Target, the HIT-like protein HinT: MAGEPRSDCLFCKIVSGEVPATVVRESETTLAFRDINPQAPVHVLVIPKAHHADAAALAAAAPEAAADVLREAGAVAEQEKTDGTGYRIVFNTGAGAGQTVFHAHAHVLGGRGLEWPPG

Starting nanobody: EVQLVESGGGLVQAGGSLRLSCAASGFISDDDDDGWYRQAPGKQRVVVASIASSGFIRYPDSVKGRFTISRDNAKNTVYLQMNSLKPEDTAVYYCAKWYYIYYELIDHWGQGTQVTVSS

Predicted starting complex, target first:
Amino acid sequence: MAGEPRSDCLFCKIVSGEVPATVVRESETTLAFRDINPQAPVHVLVIPKAHHADAAALAAAAPEAAADVLREAGAVAEQEKTDGTGYRIVFNTGAGAGQTVFHAHAHVLGGRGLEWPPG
Amino acid sequence: EVQLVESGGGLVQAGGSLRLSCAASGFISDDDDDGWYRQAPGKQRVVVASIASSGFIRYPDSVKGRFTISRDNAKNTVYLQMNSLKPEDTAVYYCAKWYYIYYELIDHWGQGTQVTVSS
């Protein structure tokens, strides 16, 4: 069933606490934690607690949870003090876009200049 | 090289309180996360409280409102205040500390302290 935790998913294990992560925010439907290999001075992952393979699948199955991820990504930027200087919310979908964990996750990137092009 | 020593466990009647302590020695990073886990006989070890280096605190619903994690960085000691204890809280309680060195997760565990809640 879509949305159910999976025993083979790293991010489901982080949600349950089985795998530790440096959590920075939590809502009823989402969890935000630091990326262990940051690509910017602010690099936080925001995920739905429910398991969906990517952002499009999340939005199709659970539109309110998709909105919660975006809202919490903005809250991360405010908490990390990059909301005024600018930040990027990035969802990678598929191996060709660099997705390696197939549980929808938003990268919140900030704390430095972010260049054109977007990708 | 990091050593964690739990204390404060014991036998308590339902409705009672206990305060667990976890004293850390050896190399201690400023970016450490801390947590309390418990393991009941025949069950897997589960998280009951965590406090990230950012100060963010999480509890599972089963203990929220009854357990409080806190940290005294001057003493390198993490505490778990357990109130309104129930027989279901009977378990061996472990403290854990984790951090990253060179993108490798390092975790340390204490030897555990028994908490027994009698009805």

The site centers on a HinT loop running from Gly17 to Val23, with the helix before it and a second loop carrying Ile36 and Asn37. Residues are numbered sequentially along each chain, not by an antibody scheme.

In the starting binder's CDR2, Ser54 hydrogen-bonds to the backbone of target Val23, Phe56 lies along target Val23 to Glu26, and Arg58 forms a salt bridge with target Glu26. In CDR3, Trp98 and Leu105 rest on target Pro20, Tyr100 on target Ile36, and Tyr103 on target Asn37. CDR1 Asp33 hydrogen-bonds to target Thr22, and framework Val47 touches target Gly17.

None of these binders has been made or assayed; all structures and binding outcomes are computed.

## Mutant 1: Tyr100Phe

Tyr100Phe leaves predicted binding about unchanged, and the start remains the running best. Either CDR3 ring sits against target Ile36, which suggests the hydroxyl is dispensable. Elsewhere, binder Ala52 comes into contact with target Thr22.

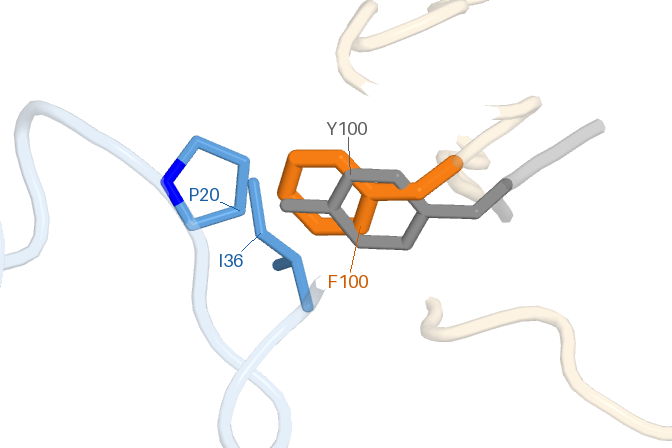
Tyr100Phe beside target Pro20 and Ile36, with the old side chain gray, the new one orange and target residues blue. Only one of the repeated predictions is pictured each time, with dashes for its possible hydrogen bonds; only those that persist from model to model count as bonds in the text.

## Mutant 2: Ser54His and Arg58Lys

With Ser54His and Arg58Lys together, predicted affinity decreases. The original CDR2 residues hydrogen-bond to the target backbone, Ser54 at Val23 and Arg58 at Val15. The mutant has no reliable modelled pose, and the effects of the two replacements cannot be separated.

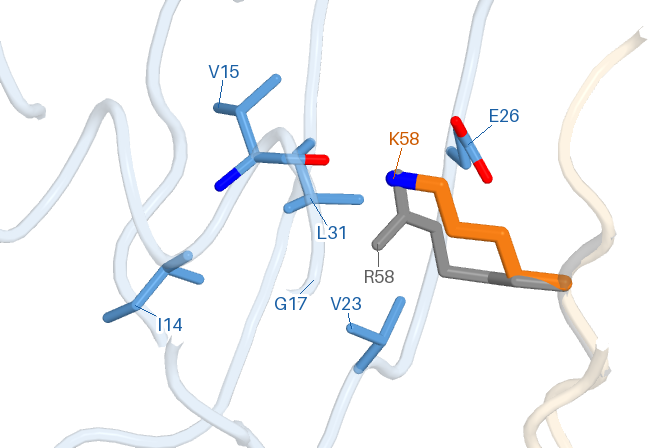
Arg58Lys, overlaid on the earlier pose, with target Ile14, Val15, Gly17, Val23, Glu26 and Leu31.

## Mutant 3: Trp98Phe and Tyr100Phe

The pairing of Trp98Phe and Tyr100Phe scores above the start and becomes the running best. The new rings keep the old partners, target Pro20 and Ile36 respectively. Binder Ala52 again meets target Thr22, and binder Arg58 adds a hydrogen bond to the backbone of target Ile14. Since Tyr100Phe alone is neutral, the gain points to Phe98, whose smaller ring may seat better on the proline.

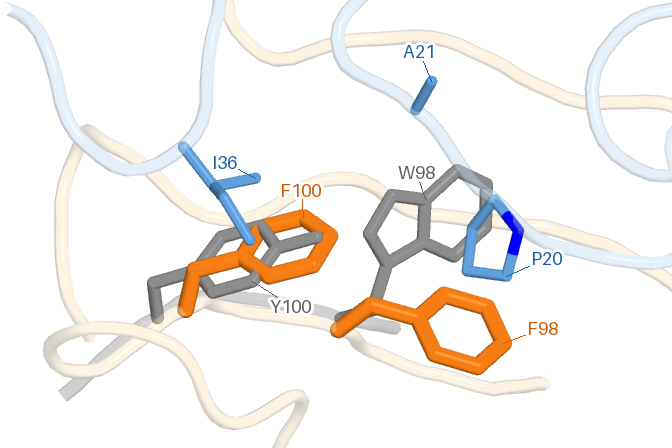
Trp98Phe and Tyr100Phe with target Pro20, Ala21 and Ile36.

## Mutant 4: Asp107Arg

Asp107Arg makes predicted binding much weaker. This CDR3 aspartate has no persistent contact with the target, and the mutant cannot be placed with confidence, so contacts do not explain the result. Reversing the charge might disturb the binder's own loop.

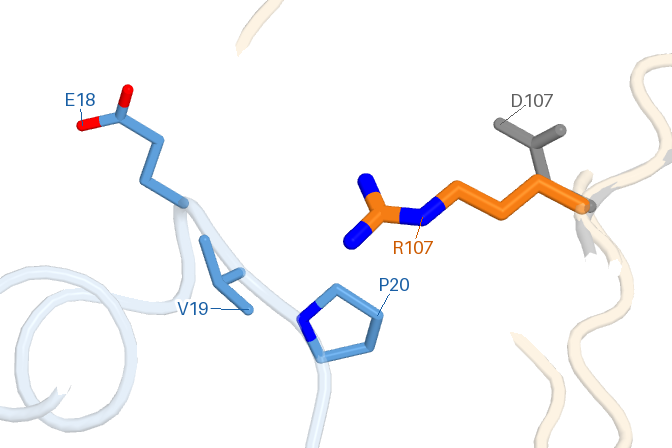
Asp107Arg, overlaid on the earlier pose, with target Glu18, Val19 and Pro20.

## Mutant 5: Ser54Met and Arg58Tyr

A binder carrying Ser54Met and Arg58Tyr is far less likely to bind, by the model. No dependable pose emerges. Methionine lacks the hydroxyl that serine offers the backbone of target Val23, and tyrosine cannot form arginine's salt bridge with target Glu26. Either loss could contribute.

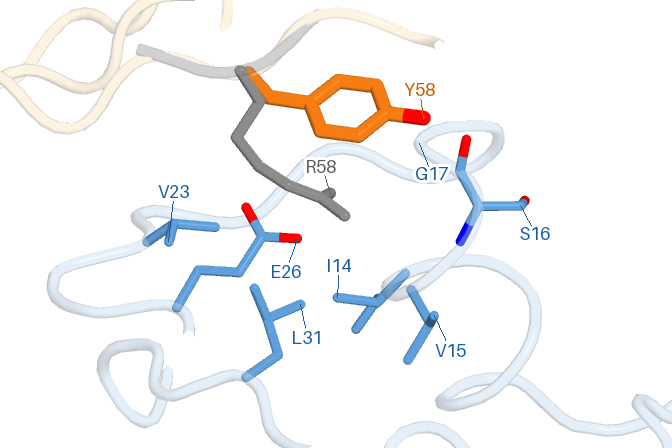
Arg58Tyr, overlaid on the earlier pose, with target Ile14 to Gly17, Val23, Glu26 and Leu31.

## Mutant 6: Arg58Trp

Arg58Trp alone scores far below the running best. Arginine hydrogen-bonds to the backbone of target Ile14 and Val15, lies against target Val23 and Leu31, and pairs with target Glu26. With tryptophan the placement is uncertain; a rigid, neutral ring probably cannot reproduce this polar network.

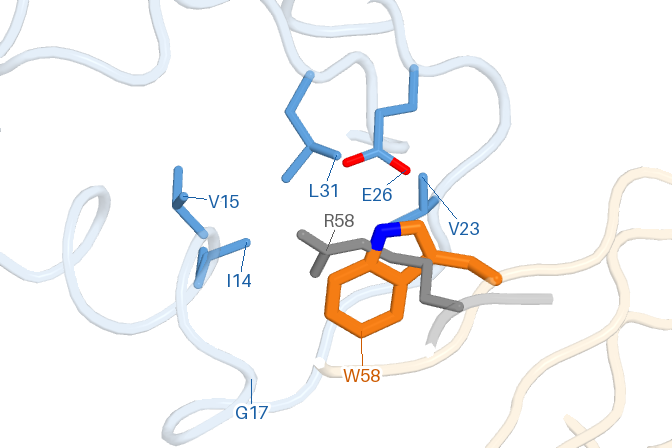
Arg58Trp with target Ile14, Val15, Gly17, Val23, Glu26 and Leu31.

## Mutant 7: Arg58Ile

Predicted affinity decreases sharply with Arg58Ile, and the model settles on no convincing complex. Isoleucine offers hydrophobic surface but lacks arginine's reach, charge and side-chain hydrogen bonding. Excess bulk is therefore unlikely to be the only problem with replacements here.

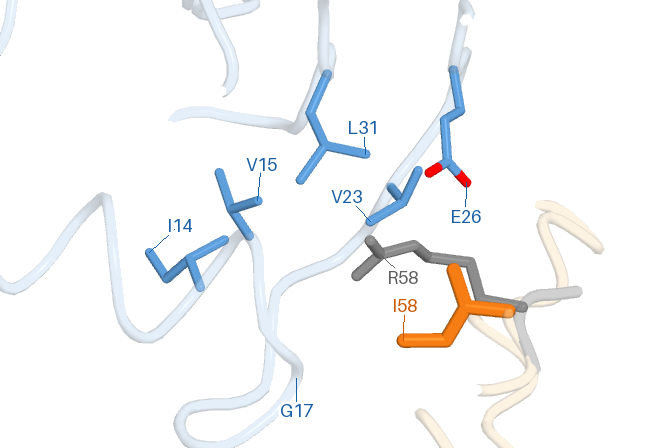
Arg58Ile, overlaid on the earlier pose, with target Ile14, Val15, Gly17, Val23, Glu26 and Leu31.

## Mutant 8: Ser54Asp

Ser54Asp makes predicted binding much stronger and is carried forward. Serine's hydrogen bond to the backbone of target Val23 gives way to an aspartate that touches and hydrogen-bonds to target Thr22. A short carboxylate is a good acceptor, which plausibly suits this polar spot.

The binder also shifts. Its Asp33 loses the hydrogen bond to target Thr22 and meets target Pro20, while framework Tyr37 settles against target Glu18 and bonds to its backbone. Binder Ala52 loses its packing with target Thr22, and binder Phe56 leaves target Val24. The gain may reflect this whole rearrangement.

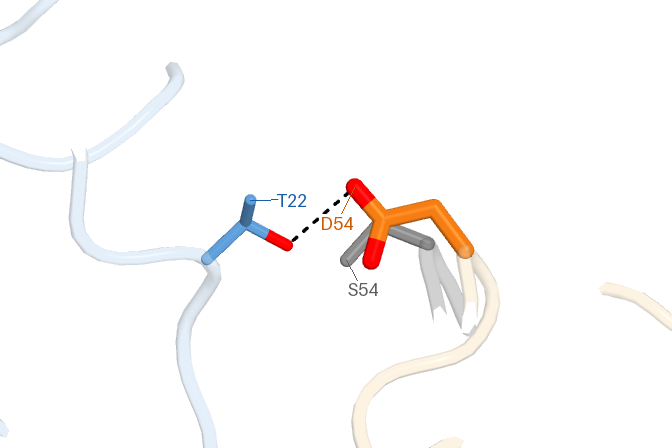
Ser54Asp with target Thr22, the old binder overlaid on the new pose.

## Mutant 9: Phe100Ile

Phe100Ile reduces predicted binding. In the running best, the CDR3 phenylalanine spans target Leu10 and Ile36, whereas isoleucine reaches only Ile36. Hydrophobicity alone seems insufficient without the ring's breadth.

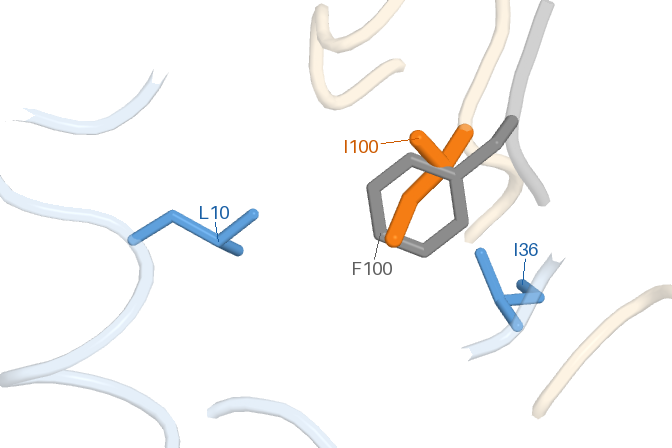
Phe100Ile with target Leu10 and Ile36.

## Mutant 10: Phe98Trp and Phe100Leu

Combined, Phe98Trp and Phe100Leu score far below the running best. The outgoing rings cover target Pro20, Leu10 and Ile36, and the mutant's pose is too uncertain to read. Added bulk at binder position 98, shorter reach at 100, or both could be responsible.

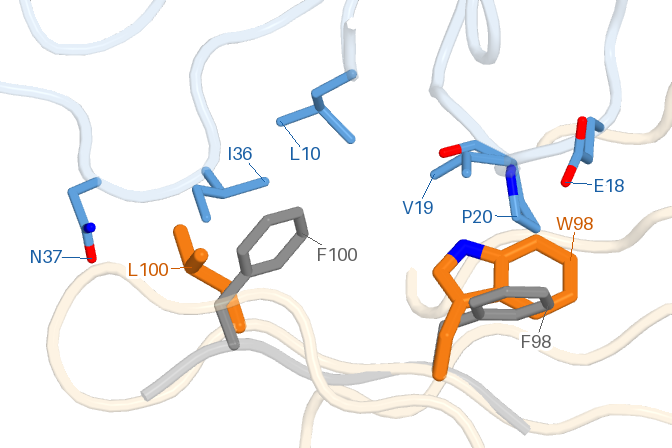
Phe98Trp and Phe100Leu, overlaid on the earlier pose, with target Leu10, Glu18 to Pro20, Ile36 and Asn37.

## Mutant 11: Phe98Tyr

With Phe98Tyr, the nanobody is much less likely to bind, by the model. Phenylalanine rests on target Pro20, while the tyrosine mutant yields no trustworthy arrangement. Only a hydroxyl differs, so the current pose may offer that group no room or no polar partner.

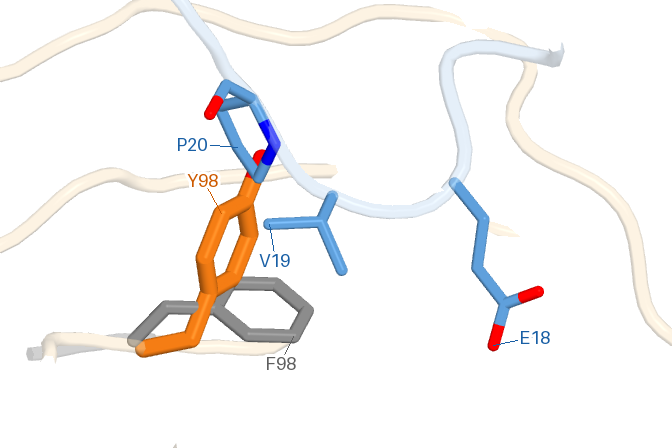
Phe98Tyr, overlaid on the earlier pose, with target Glu18, Val19 and Pro20.

## Mutant 12: Ala52Thr

Predicted affinity increases with Ala52Thr, which joins the running best. The CDR2 alanine only grazes target Ala21 and Thr22. Threonine fits against target Pro20 and Ala21 and hydrogen-bonds to target Thr22. With both a methyl and a hydroxyl, it appears to fill a small gap beside a partly polar loop.

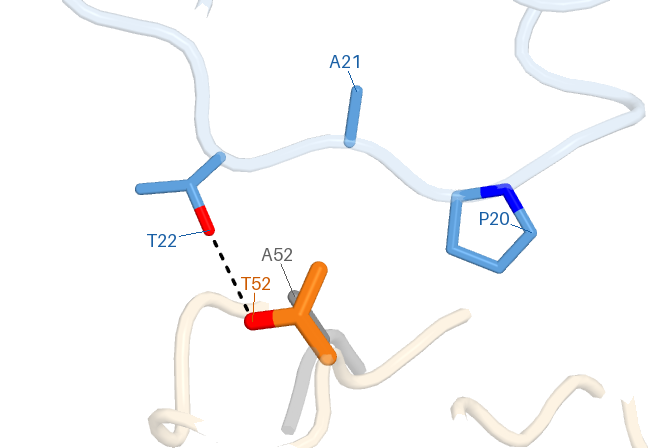
Ala52Thr with target Pro20, Ala21 and Thr22.

## Mutant 13: Phe56Thr

Phe56Thr greatly reduces predicted binding. The CDR2 ring covers target Thr22 and Val23, but threonine retains only Thr22. Binder Arg58 also loses its hydrogen bond to the backbone of target Ile14, suggesting that the ring helps hold this edge of the interface in place.

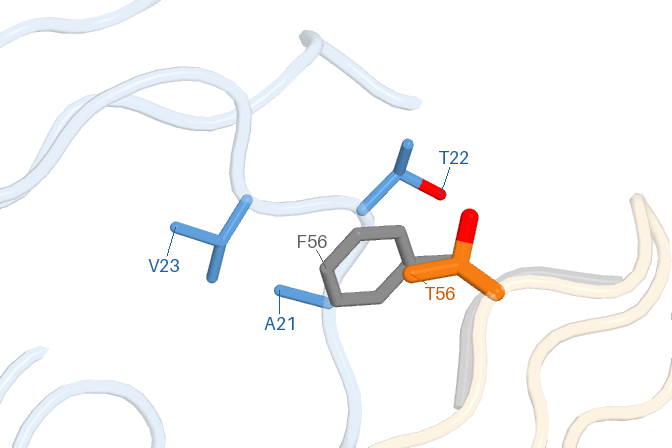
Phe56Thr with target Ala21, Thr22 and Val23.

## Mutant 14: Asp34Ser

Asp34Ser scores about level with the running best and is not kept. Either CDR1 side chain merely brushes target Pro20, consistent with a position where the charge contributes little.

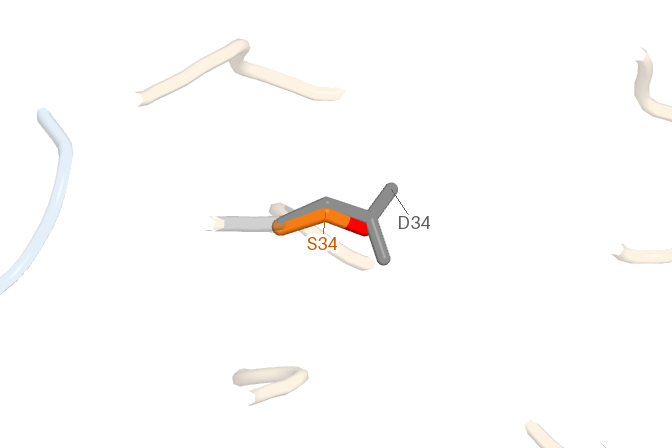
Asp34Ser, with no target residue near enough to be drawn.

## Mutant 15: Leu105Tyr

Leu105Tyr improves predicted binding and gives a new running best. Leucine touches only target Val19. Tyrosine keeps that contact and extends from CDR3 to the target helix, lying against Leu10 and hydrogen-bonding to Lys13. Binder Phe100 meanwhile trades target Leu10 for Val19. A ring with a polar tip seems well matched to this hydrophobic patch bordered by lysine.

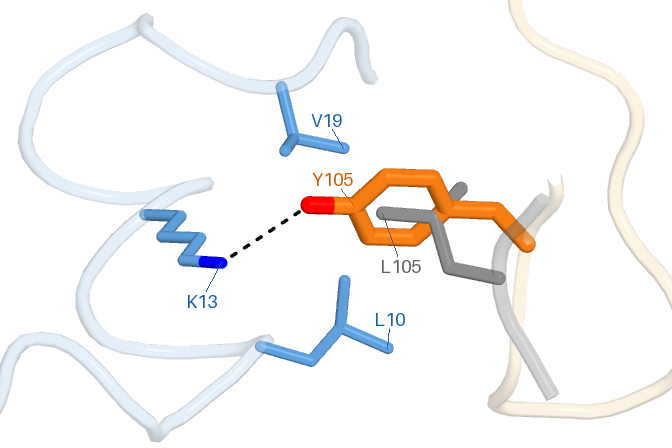
Leu105Tyr with target Leu10, Lys13 and Val19.

## Mutant 16: Phe56Met

Predicted binding is weaker with Phe56Met. Like threonine, methionine keeps target Thr22 but gives up target Val23. A flexible hydrophobic chain is apparently an incomplete substitute for the flat ring.

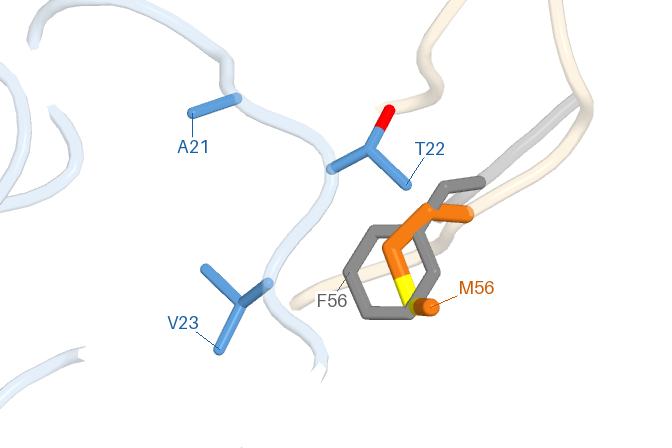
Phe56Met with target Ala21, Thr22 and Val23.

## Mutant 17: Arg58Phe

Arg58Phe brings a large decrease in predicted affinity. By now arginine touches target Val23 and hydrogen-bonds to the backbone of target Ile14, without the earlier salt bridge. Phenylalanine keeps only the Val23 contact, and the binder moves, suggesting that the backbone bond helps anchor it.

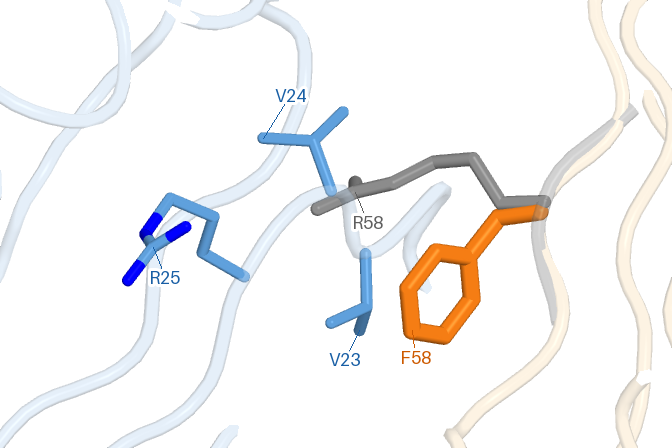
Arg58Phe with target Val23, Val24 and Arg25, the old binder overlaid on the new pose.

## Mutant 18: Ser50Leu

The Ser50Leu mutant scores far below the running best. Both side chains touch target Pro20, and binder Thr52 gains packing against target Thr22. However, binder Tyr37 loses its packing with target Glu18, and binder Arg58 lets go of target Ile14 and Val23. The larger leucine may wedge the surfaces apart.

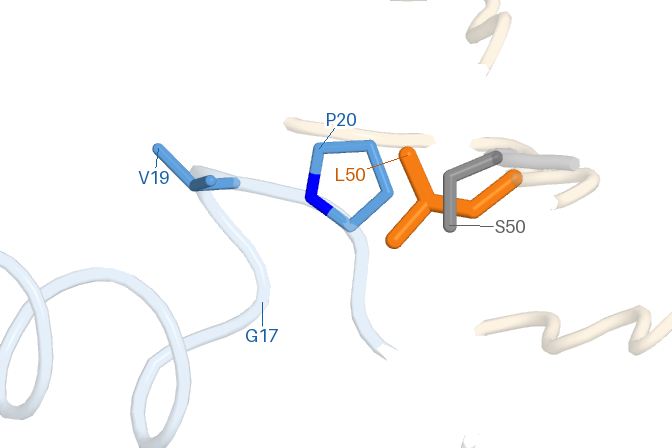
Ser50Leu with target Gly17, Val19 and Pro20.

## Mutant 19: Arg58Thr

Arg58Thr weakens predicted binding. Where arginine reaches target Val23 and the backbone of target Ile14, threonine makes no lasting contact. It can donate a hydrogen bond but is probably too short to deliver one here.

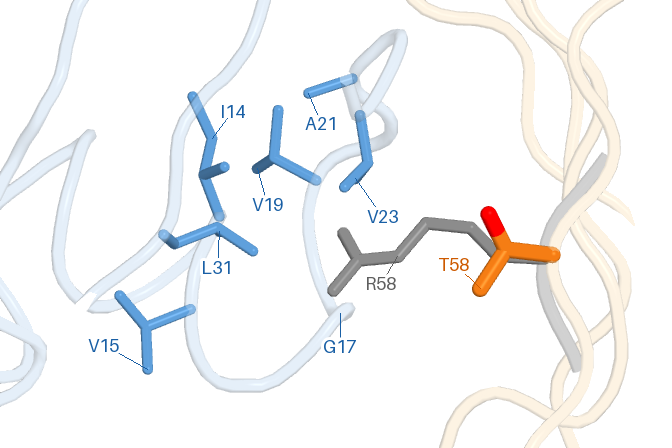
Arg58Thr with target Ile14, Val15, Gly17, Val19, Ala21, Val23 and Leu31.

## The final design

The overall best is mutant 15: EVQLVESGGGLVQAGGSLRLSCAASGFISDDDDDGWYRQAPGKQRVVVASITSDGFIRYPDSVKGRFTISRDNAKNTVYLQMNSLKPEDTAVYYCAKFYFIYYEYIDHWGQGTQVTVSS

It carries Ala52Thr, Ser54Asp, Trp98Phe, Tyr100Phe and Leu105Tyr. Its predicted binding is much stronger than that of the start, and its interface is modelled with confidence.

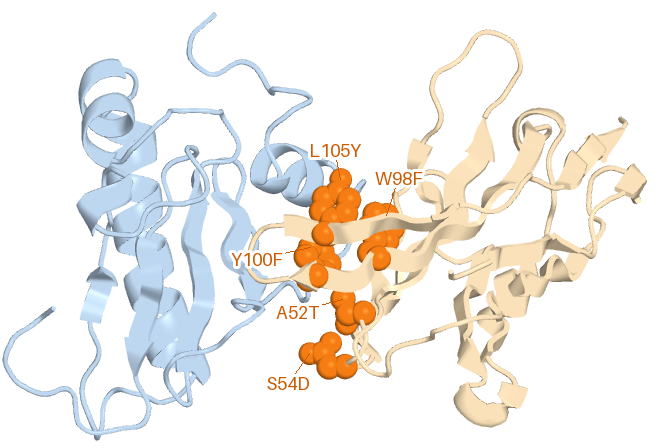
The final complex, target pale blue and binder pale orange, with side chains that differ from the start as orange spheres.

## What HinT wants from a binder

The predictions favor small, polar CDR2 side chains against target Pro20 to Thr22: Ser50 on the proline, with Thr52 and Asp54 hydrogen-bonding to the threonine. Beside them, they favor the ring of Phe56 over target Thr22 and Val23, and the long reach of Arg58 to the backbone of target Ile14.

In CDR3 they favor aromatics: Phe98 on target Pro20, Phe100 across target Val19 and Ile36, and Tyr105 reaching target Leu10 and Lys13. Binder Tyr37, Tyr102 and Tyr103 also meet the target, at Glu18, Asn37 and around Asp35 respectively, though no mutant tests them.

By the model, the changes to avoid in the binder are leucine's bulk at 50, a hydroxyl on Phe98, loss of the ring at 56 or 100, replacement of Arg58, and arginine in place of Asp107, even though that aspartate makes no steady contact with HinT.